The target is an acyl-CoA dehydrogenase from a Myxococcales bacterium, and the sequence used may represent just one domain of it. The site is a mostly helical surface that mixes charged and hydrophobic side chains.

Target sequence: MSSEHDISPLARRCERLADDLLIIASESPALDAPPQVVALYGKLREAVAERTGEAPLFAVPRFGAGGGGTYGELALFAGQLAEVSATHAPG

Starting antibody Fv: VH: QVQLVQSGAEVKKPGASVKLSCKASGFTFEIRSISWVRQAPGQGLEWMGEIRPSNGKTNYAQKFQGRVTITADTSTSTAYMELSSLRSEDTAVYYCAREPIIEEYEQPENYRAYFDSWGQGTLVTVSS VL: DIQMTQSPSSLSASVGDKVTITCHASQGIDNDLAWYQQKPGKAPKPLIYAADNLQSGVPSRFSGGGSGADYTLTISSLQPEDFATYYCQQTYSSPYTFGQGTKVEIK

In silico complex, binder last:
């Protein structure tokens, strides 16, 4: 099994991140996530984009260097990222 | 204090099923993947599958697909593993184990799965 | 499935020795590699995660290294409590396979 181009391991990491963020967001949804959590989201998003292209990710935003997301936002978007990852197979 | 307390030892005949429990305490159960890992006598560790209790999503090693069912009850913070069509080579100690969450990593770039807590193990003996 | 091969399968060593155990994955695993210690009759205990990060409470004589497909666990000065079986595990791709184990025994 070639894992370098296999998106399943990446989909699992996205799902773990989404679920972890949901617990934090349940208590503090409007709190800004720390920069390193935002960066992890961004790293995973770009890894998914490398495998799926940008079209499936049109509703899954990038956050800029000076812009972060709240825990609520990151939980939502990590969940969407996980779903795109799970259904990735290009046509 | 994080604890995973497993059900007691089982003796089964070939062809039967066994359902083991793993009760969690001291942490938020529903958002942590719980895995089941077995170890035959004198042998190494073998990952069987996992569940994420918050959404019920499971993932099984292909070797056990069709024979293993992993479930979770979030109201009692308990994971279960059922193995059917038992054979003598299923004799093993069965462990449940959990993964940490992102808040527990000092550096999020090191956010990689591993099993930070394990149950005490449950011996299942399959003999005729 | 990703196959994890540990070397050696067993070794004999004296207190104070430096011990190195290797773990080879059948493909690159991007540091999704953990090390566990297991004593007879007990559950495995985590030592190292993400290839080189010590679990809280693990003595500093334990260290992890490697990248890609090849990883090591090093015990810099073996202590009496370190005689155990050691397992590596990849968590890169399901099923999350373990190495066959390395038994460290008293010489």
């Amino acid at each position: 099994m070639s894992s370098e181009h296999d998106i399943s391991p990446l989909a699992r990491r996205c799902e773990r991140l989404a679920d972890d963020l949901l617990i934090i967001a349940s208590e503090s949804p409007a709190l800004d996530a720390p920069p390193q959590v935002v960066a992890l989201y961004g790293k995973l998003r770009e890894a998914v984009a490398e495998r799926t292209g940008e079209a499936p990710l049109f509703a899954v935003p990038r956050f800029g260097a000076g812009g972060g997301g709240t825990y609520g936002e990151l939980a939502l978007f990590a969940g969407q990222l996980a779903e795109v990852s799970a259904t990735h197979a290009p046509g | 204090q994080v604890q995973l307390v497993q059900s007691g030892a089982e003796v089964k005949k070939p062809g039967a099923s066994v359902k083991l429990s793993c009760k969690a305490s001291g942490f938020t159960f529903e958002i942590r993947s719980i895995s089941w890992v077995r170890q035959a006598p004198g042998q190494g560790l073998e990952w069987m599958g996992e569940i994420r209790p918050s959404n019920g999503k499971t993932n099984y090693a292909q070797k056990f697909q069709g024979r293993v069912t992993i479930t979770a009850d979030t109201s009692t913070s308990t994971a279960y593993m059922e193995l059917s069509s038992l054979r003598s080579e299923d004799t093993a100690v069965y462990y449940c184990a959990r993964e940490p969450i992102i808040e527990e990593y000092e550096q999020p770039e090191n956010y990689r799965a591993y099993f930070d807590s394990w149950g005490q193990g449950t011996l299942v003996t399959v003999s005729s | 499935d990703i196959q994890m091969t540990q070397s050696p399968s067993s070794l004999s060593a004296s207190v104070g020795d430096k011990v190195t155990i290797t773990c080879h994955a059948s493909q690159g695993i991007d540091n999704d590699l953990a090390w566990y210690q297991q004593k007879p009759g007990k559950a495995p205990k985590p030592l190292i995660y993400a290839a080189d990060n010590l679990q809280s409470g693990v003595p500093s004589r334990f260290s992890g290294g490697g990248s890609g497909a090849d990883y090591t666990l090093t015990i810099s000065s073996l202590q009496p409590e370190d005689f155990a079986t050691y397992y590596c595990q990849q968590t890169y791709s399901s099923p999350y396979t373990f190495g066959q184990g390395t038994k460290v025994e008293i010489k």

Residues are numbered sequentially along each chain. H: and L: mark the antibody's heavy and light chains, and residues without a prefix belong to the target. All structures and binding outcomes here came from computational prediction, not from measurement.

The site offered basic residues (Arg12, Arg13, Arg16), acidic ones (Glu15, Asp19, Asp20) and hydrophobic ones such as Leu17, Leu21, Ile23, Ile24, Val37 and Leu40. The starting Fv, which met it mainly through CDR-H2 and CDR-H3, served as the first working design.

The first mutant, H:K57R in CDR-H2, left the modelled interaction essentially unchanged. The lysine had formed a salt bridge with Glu15, whereas the arginine paired with Glu4 and Asp19. Trading acidic partners apparently brought no net gain, and the lysine stayed.

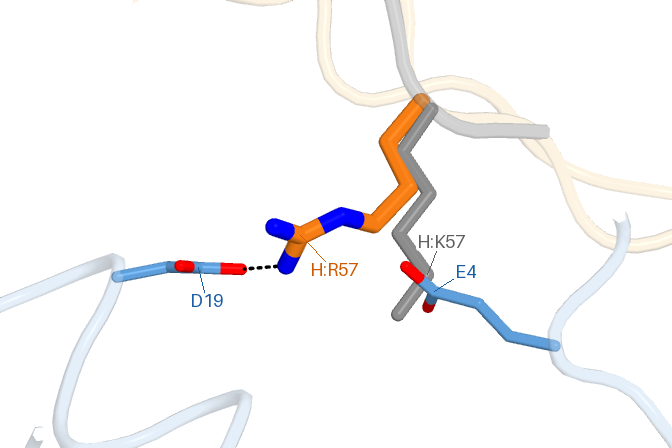
H:K57R near Glu4 and Asp19, with the old binder laid onto the new pose, the old side chain in gray, the new one in orange and target residues in blue. Only one of the repeated predictions is pictured each time, with dashes for its possible hydrogen bonds; a bond that most other predictions lack is treated as absent in the text.

H:I101A in CDR-H3 came out about level in the prediction. The isoleucine had only grazed Asp20, so there may have been little to lose. The mutant's pose was uncertain, however, and it was not kept.

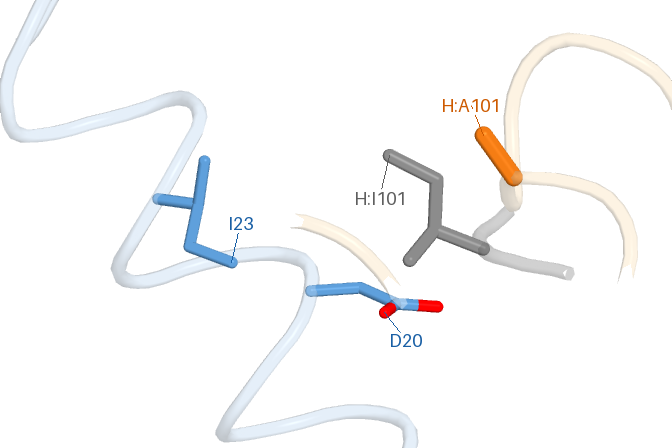
H:I101A with Asp20 and Ile23.

H:S54D + H:P108Y + L:D30K was predicted to bind worse, and no reliable pose emerged. H:Ser54 had lacked a stable contact, H:Pro108 had rested against Gln36, and L:Asp30 had brushed Arg13. A lysine near that arginine could be repelled, and losing a proline could loosen CDR-H3, but the effects could not be separated.

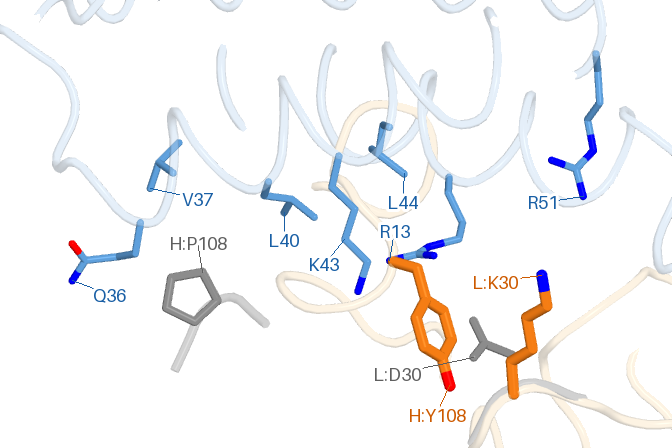
H:P108Y and L:D30K laid onto the earlier pose, with target residues including Arg13, Gln36 and Val37.

With H:I31L + H:P100E, the modelled interaction got weaker. H:Ile31 in CDR-H1 had leaned on Ile23, while H:Pro100 had no consistent partner. Altered packing or a more flexible CDR-H3 might be responsible, though the new pose was too uncertain to tell.

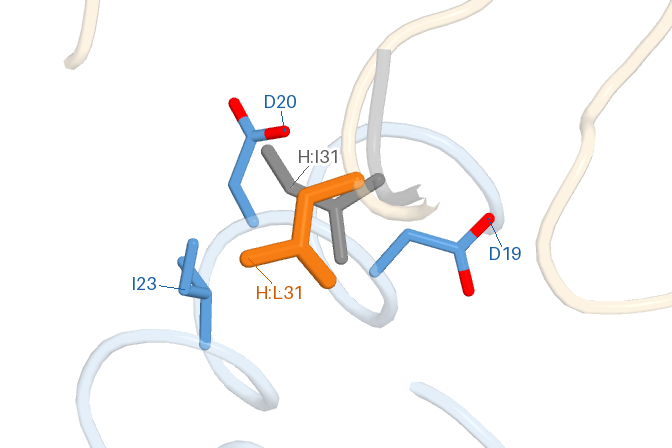
H:I31L laid onto the earlier pose, with Asp19, Asp20 and Ile23.

H:P53L + H:R112L came out far ahead in the prediction and became the working design. H:Arg112 in CDR-H3 had sat close to Arg13, putting positive charge beside positive charge, and the leucine packed against Arg13 instead. The pose shifted: L:Asp30 gained a backbone hydrogen bond to Arg13, and H:Arg52 escaped the like charge of Arg16 while giving up its salt bridge with Asp20. Relief of repulsion is a plausible explanation. H:Leu53, like the proline before it, made no steady contact, but it may have contributed by reshaping CDR-H2.

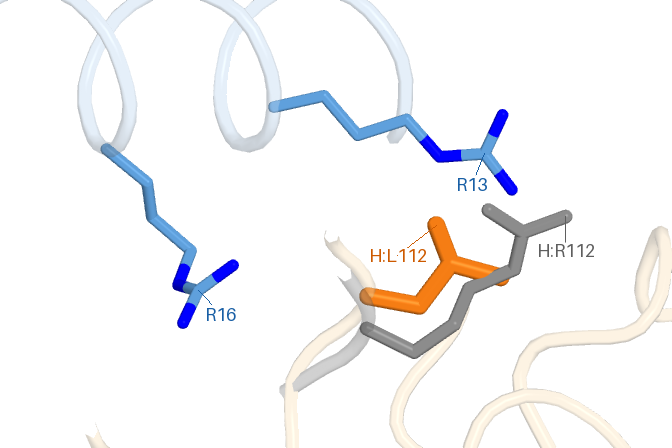
H:R112L with Arg13 and Arg16.

H:F29S + H:I102L was predicted to be damaging. H:Ile102 had packed against Leu17 and Asp20, with a backbone hydrogen bond to the latter. In a shifted pose, the leucine touched Leu17, Leu21 and Val37 but lacked that bond, and H:Tyr111 lost its bond to the Leu17 backbone. Neither residue at H:29 engaged the target, although removing a phenylalanine could have unsettled CDR-H1. Either replacement might have caused the decline.

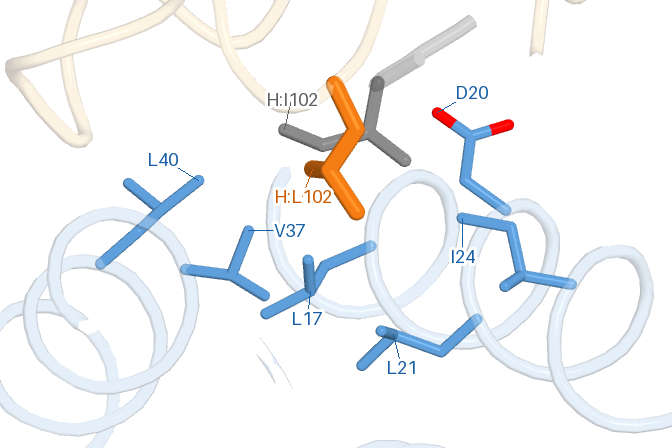
H:I102L with Leu17, Asp20, Leu21 and Val37.

The mutant H:T58I + L:D30N fell far behind in the prediction. L:Asp30 in CDR-L1 had held Arg13 through a salt bridge and a backbone hydrogen bond, but the neutral asparagine hardly reached it. L:Thr91 also lost a backbone bond to Arg12. Since H:58 stayed clear of the target, the missing charge is the likelier culprit, and a new salt bridge between H:Lys57 and Glu15 did not compensate.

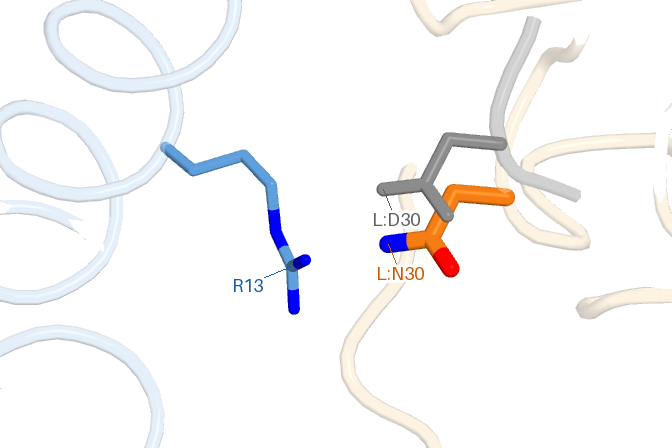
L:D30N with Arg13.

For H:I102V + L:Y92F, predicted binding was much worse. Valine shortened a side chain that had lain against Leu17 and Asp20, and phenylalanine removed the hydroxyl from a CDR-L3 ring that had lain against Pro9. With no dependable pose, the contacts did not explain why such conservative changes cost so much.

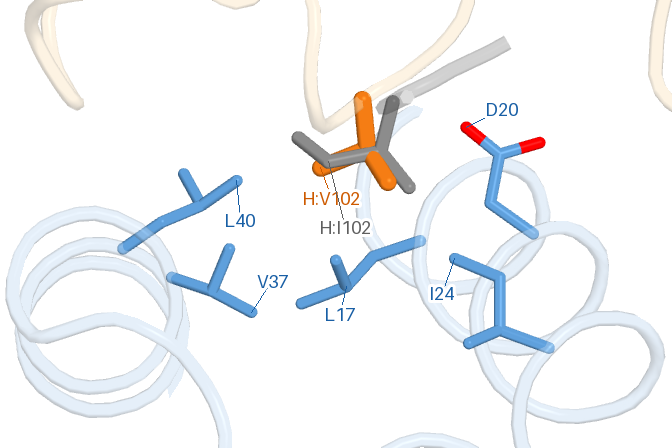
H:I102V with Leu17, Asp20, Ile24, Val37 and Leu40.

H:Y111E, on its own, made the modelled interaction far weaker and left the pose unresolved. This CDR-H3 tyrosine had packed among Arg16, Leu17, Asp20 and Leu40, hydrogen bonding to Asp20 and to the backbone of Arg16 and Leu17. Glutamate has neither the ring nor the hydroxyl, and it would probably put negative charge next to Asp20.

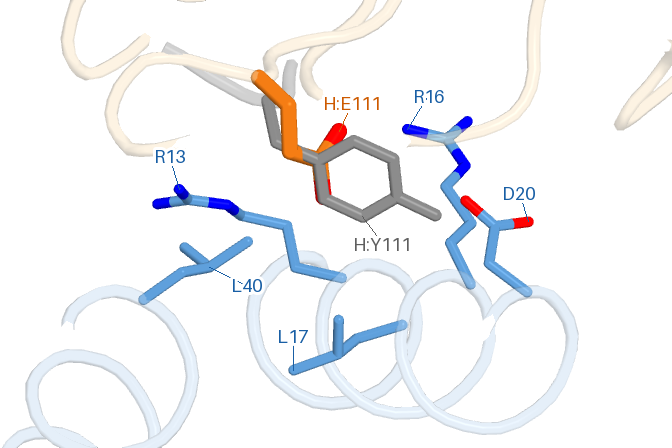
H:Y111E with Arg13, Arg16, Leu17, Asp20 and Leu40.

H:I31F + H:Y105I + L:Y96H was predicted to be highly damaging. The phenylalanine still touched Ile23, but H:Ile105 could not reproduce the tyrosine's hydrogen bond to Arg16. L:His96 kept a hydrogen bond to Arg12 without the tyrosine's packing. H:Tyr111 also lost its bonds to the target backbone and its contact with Leu17. These losses apparently outweighed new packing on Arg13, Gln36 and Val37.

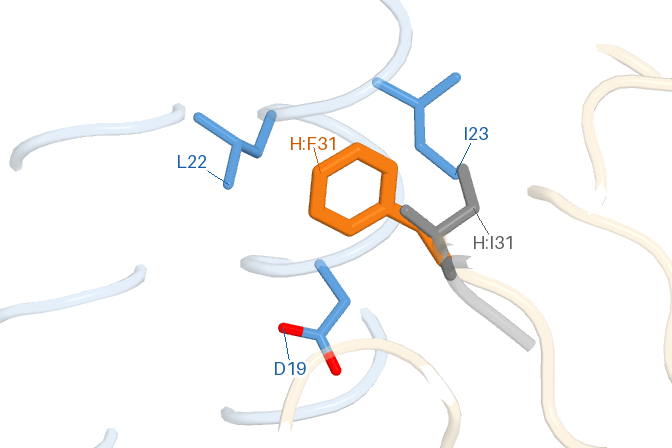
H:I31F with Asp19, Leu22 and Ile23.

With H:Y105W alone, the prediction was for much worse binding. The tyrosine had hydrogen bonded to Arg16, and the tryptophan gave no trustworthy pose. Aromatic character was evidently insufficient, perhaps because the hydroxyl mattered or the larger ring did not fit.

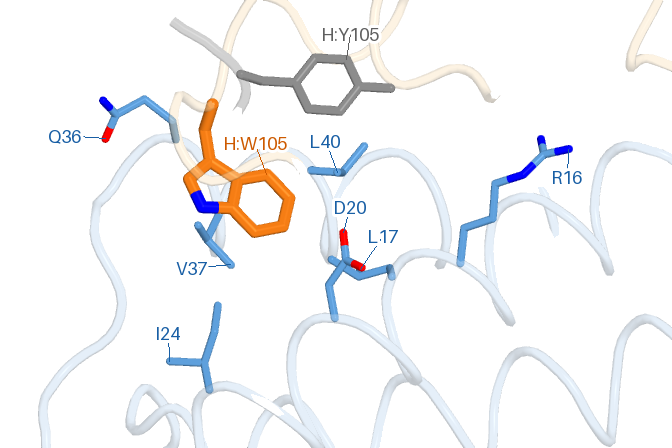
H:Y105W with target residues including Arg16, Leu17 and Asp20.

H:K57R, tried again on the current working design, made the modelled interaction stronger and was carried forward. Here the lysine had no stable partner, whereas the arginine formed a salt bridge with Glu15, and H:Arg52 gained packing on the same residue. The replacement that had earlier only swapped partners now added one, which probably explains the different outcome.

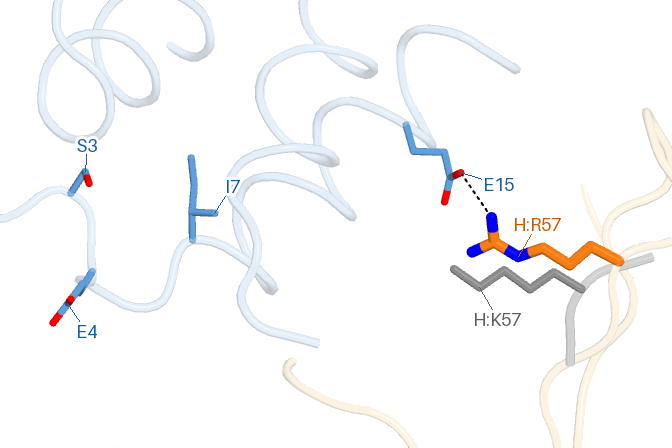
H:K57R with Ser3, Glu4, Ile7 and Glu15.

L:D30S + L:D32L came out well behind in the prediction, without a credible pose. Both CDR-L1 aspartates had formed salt bridges with Arg13, and neither serine nor leucine could supply that charge. The result fit the idea that Arg13 favored acidic neighbors in this pose.

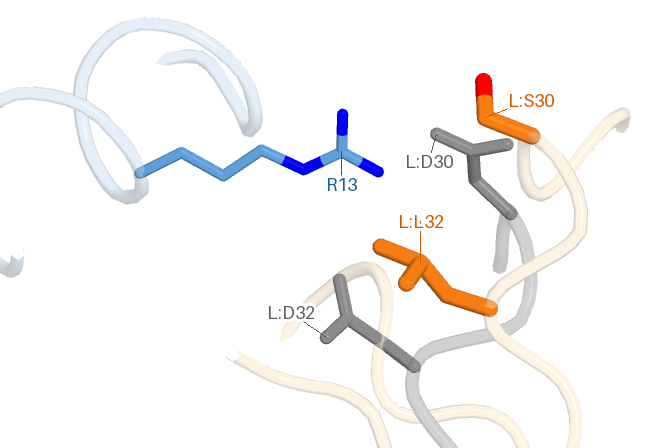
L:D30S and L:D32L with Arg13.

The modelled interaction weakened with H:I101T. By now the isoleucine was packing against Asp20 and Ile23, while the smaller, polar threonine only skimmed Asp20. Neighboring H:Ile102 lost touch with Leu17 too. Hydrophobic bulk seemed to matter here once the side chain was engaged, unlike in the starting design, where alanine had been tolerated.

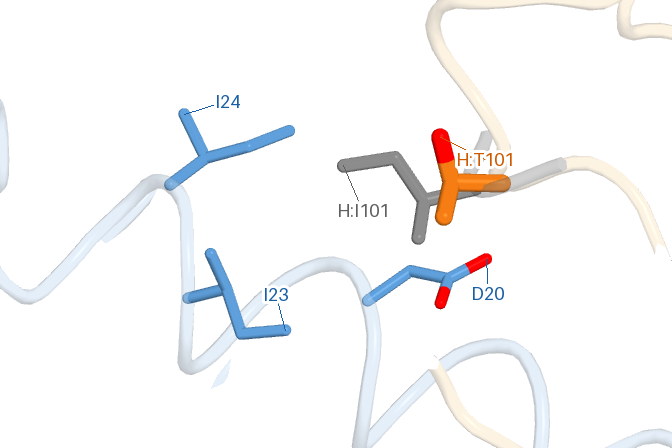
H:I101T with Asp20, Ile23 and Ile24.

H:S54R + H:I102L + H:E103L was predicted to be advantageous and became the working design. H:Ser54 had scarcely met Asp19, but the arginine formed salt bridges with Glu15 and Asp19. H:Leu102 packed on Asp20 and Leu21 in place of Leu17 and Val37, this time keeping the backbone bond to Asp20. H:Leu103 gave up the glutamate's contact with Ile24. As the pose shifted, H:Glu50 paired with Arg12, although H:Arg52 moved close to that like charge and H:Arg32 lost its salt bridge with Asp20. The new arginine is an appealing explanation, but it was never tested alone.

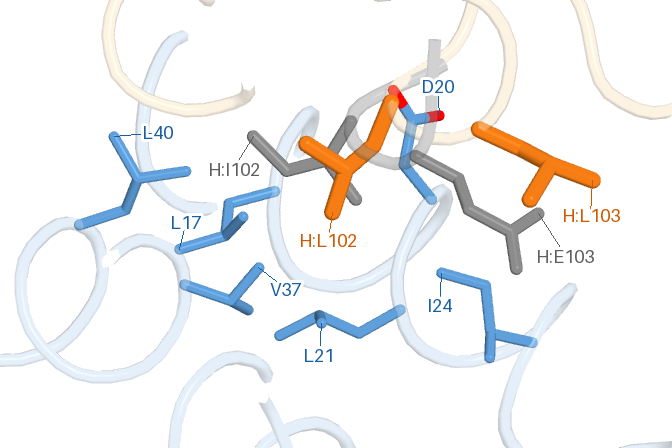
H:I102L and H:E103L with Leu17, Asp20, Leu21, Ile24, Val37 and Leu40.

That mutant was the best design overall, carrying H:P53L + H:S54R + H:K57R + H:I102L + H:E103L + H:R112L. It was predicted to bind far better than the start, with a confidently modelled interface.

Final Fv: VH: QVQLVQSGAEVKKPGASVKLSCKASGFTFEIRSISWVRQAPGQGLEWMGEIRLRNGRTNYAQKFQGRVTITADTSTSTAYMELSSLRSEDTAVYYCAREPILLEYEQPENYLAYFDSWGQGTLVTVSS VL: DIQMTQSPSSLSASVGDKVTITCHASQGIDNDLAWYQQKPGKAPKPLIYAADNLQSGVPSRFSGGGSGADYTLTISSLQPEDFATYYCQQTYSSPYTFGQGTKVEIK

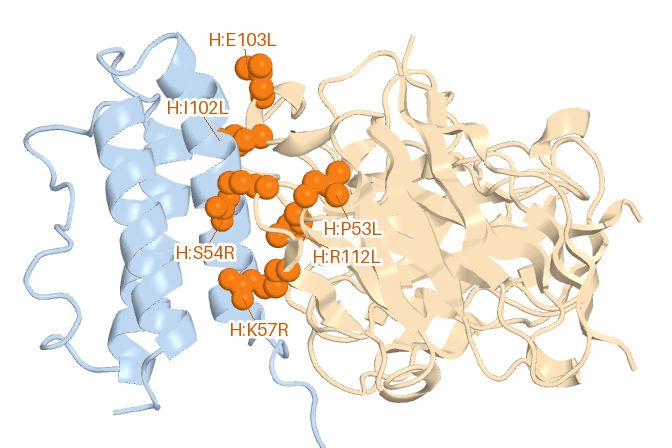
The final complex, with the target in pale blue, the binder in pale orange and the side chains that differ from the start as orange spheres.

For this target, the predictions favored matching charge patch by patch. Glu15 and Asp19 suited arginines at H:52, H:54 and H:57, while Arg12 was met by H:Glu50 and H:Glu99, the latter also reaching Arg16. Near Arg13, the better designs had a neutral leucine at H:112 and kept the aspartates at L:30 and L:32, although none of these remained a steady contact in the final pose.

The predictions also favored tyrosines that hydrogen bond along the helix, above all H:Tyr111 and H:Tyr105, with L:Tyr96 against Arg12. Around them, isoleucines at H:31 and H:101 covered Ile23, and isoleucine or leucine at H:102 did best with its backbone bond to Asp20 intact. The changes to avoid, by these predictions, were replacing those tyrosines, shrinking an engaged hydrophobic side chain, and removing acid or adding positive charge near Arg13.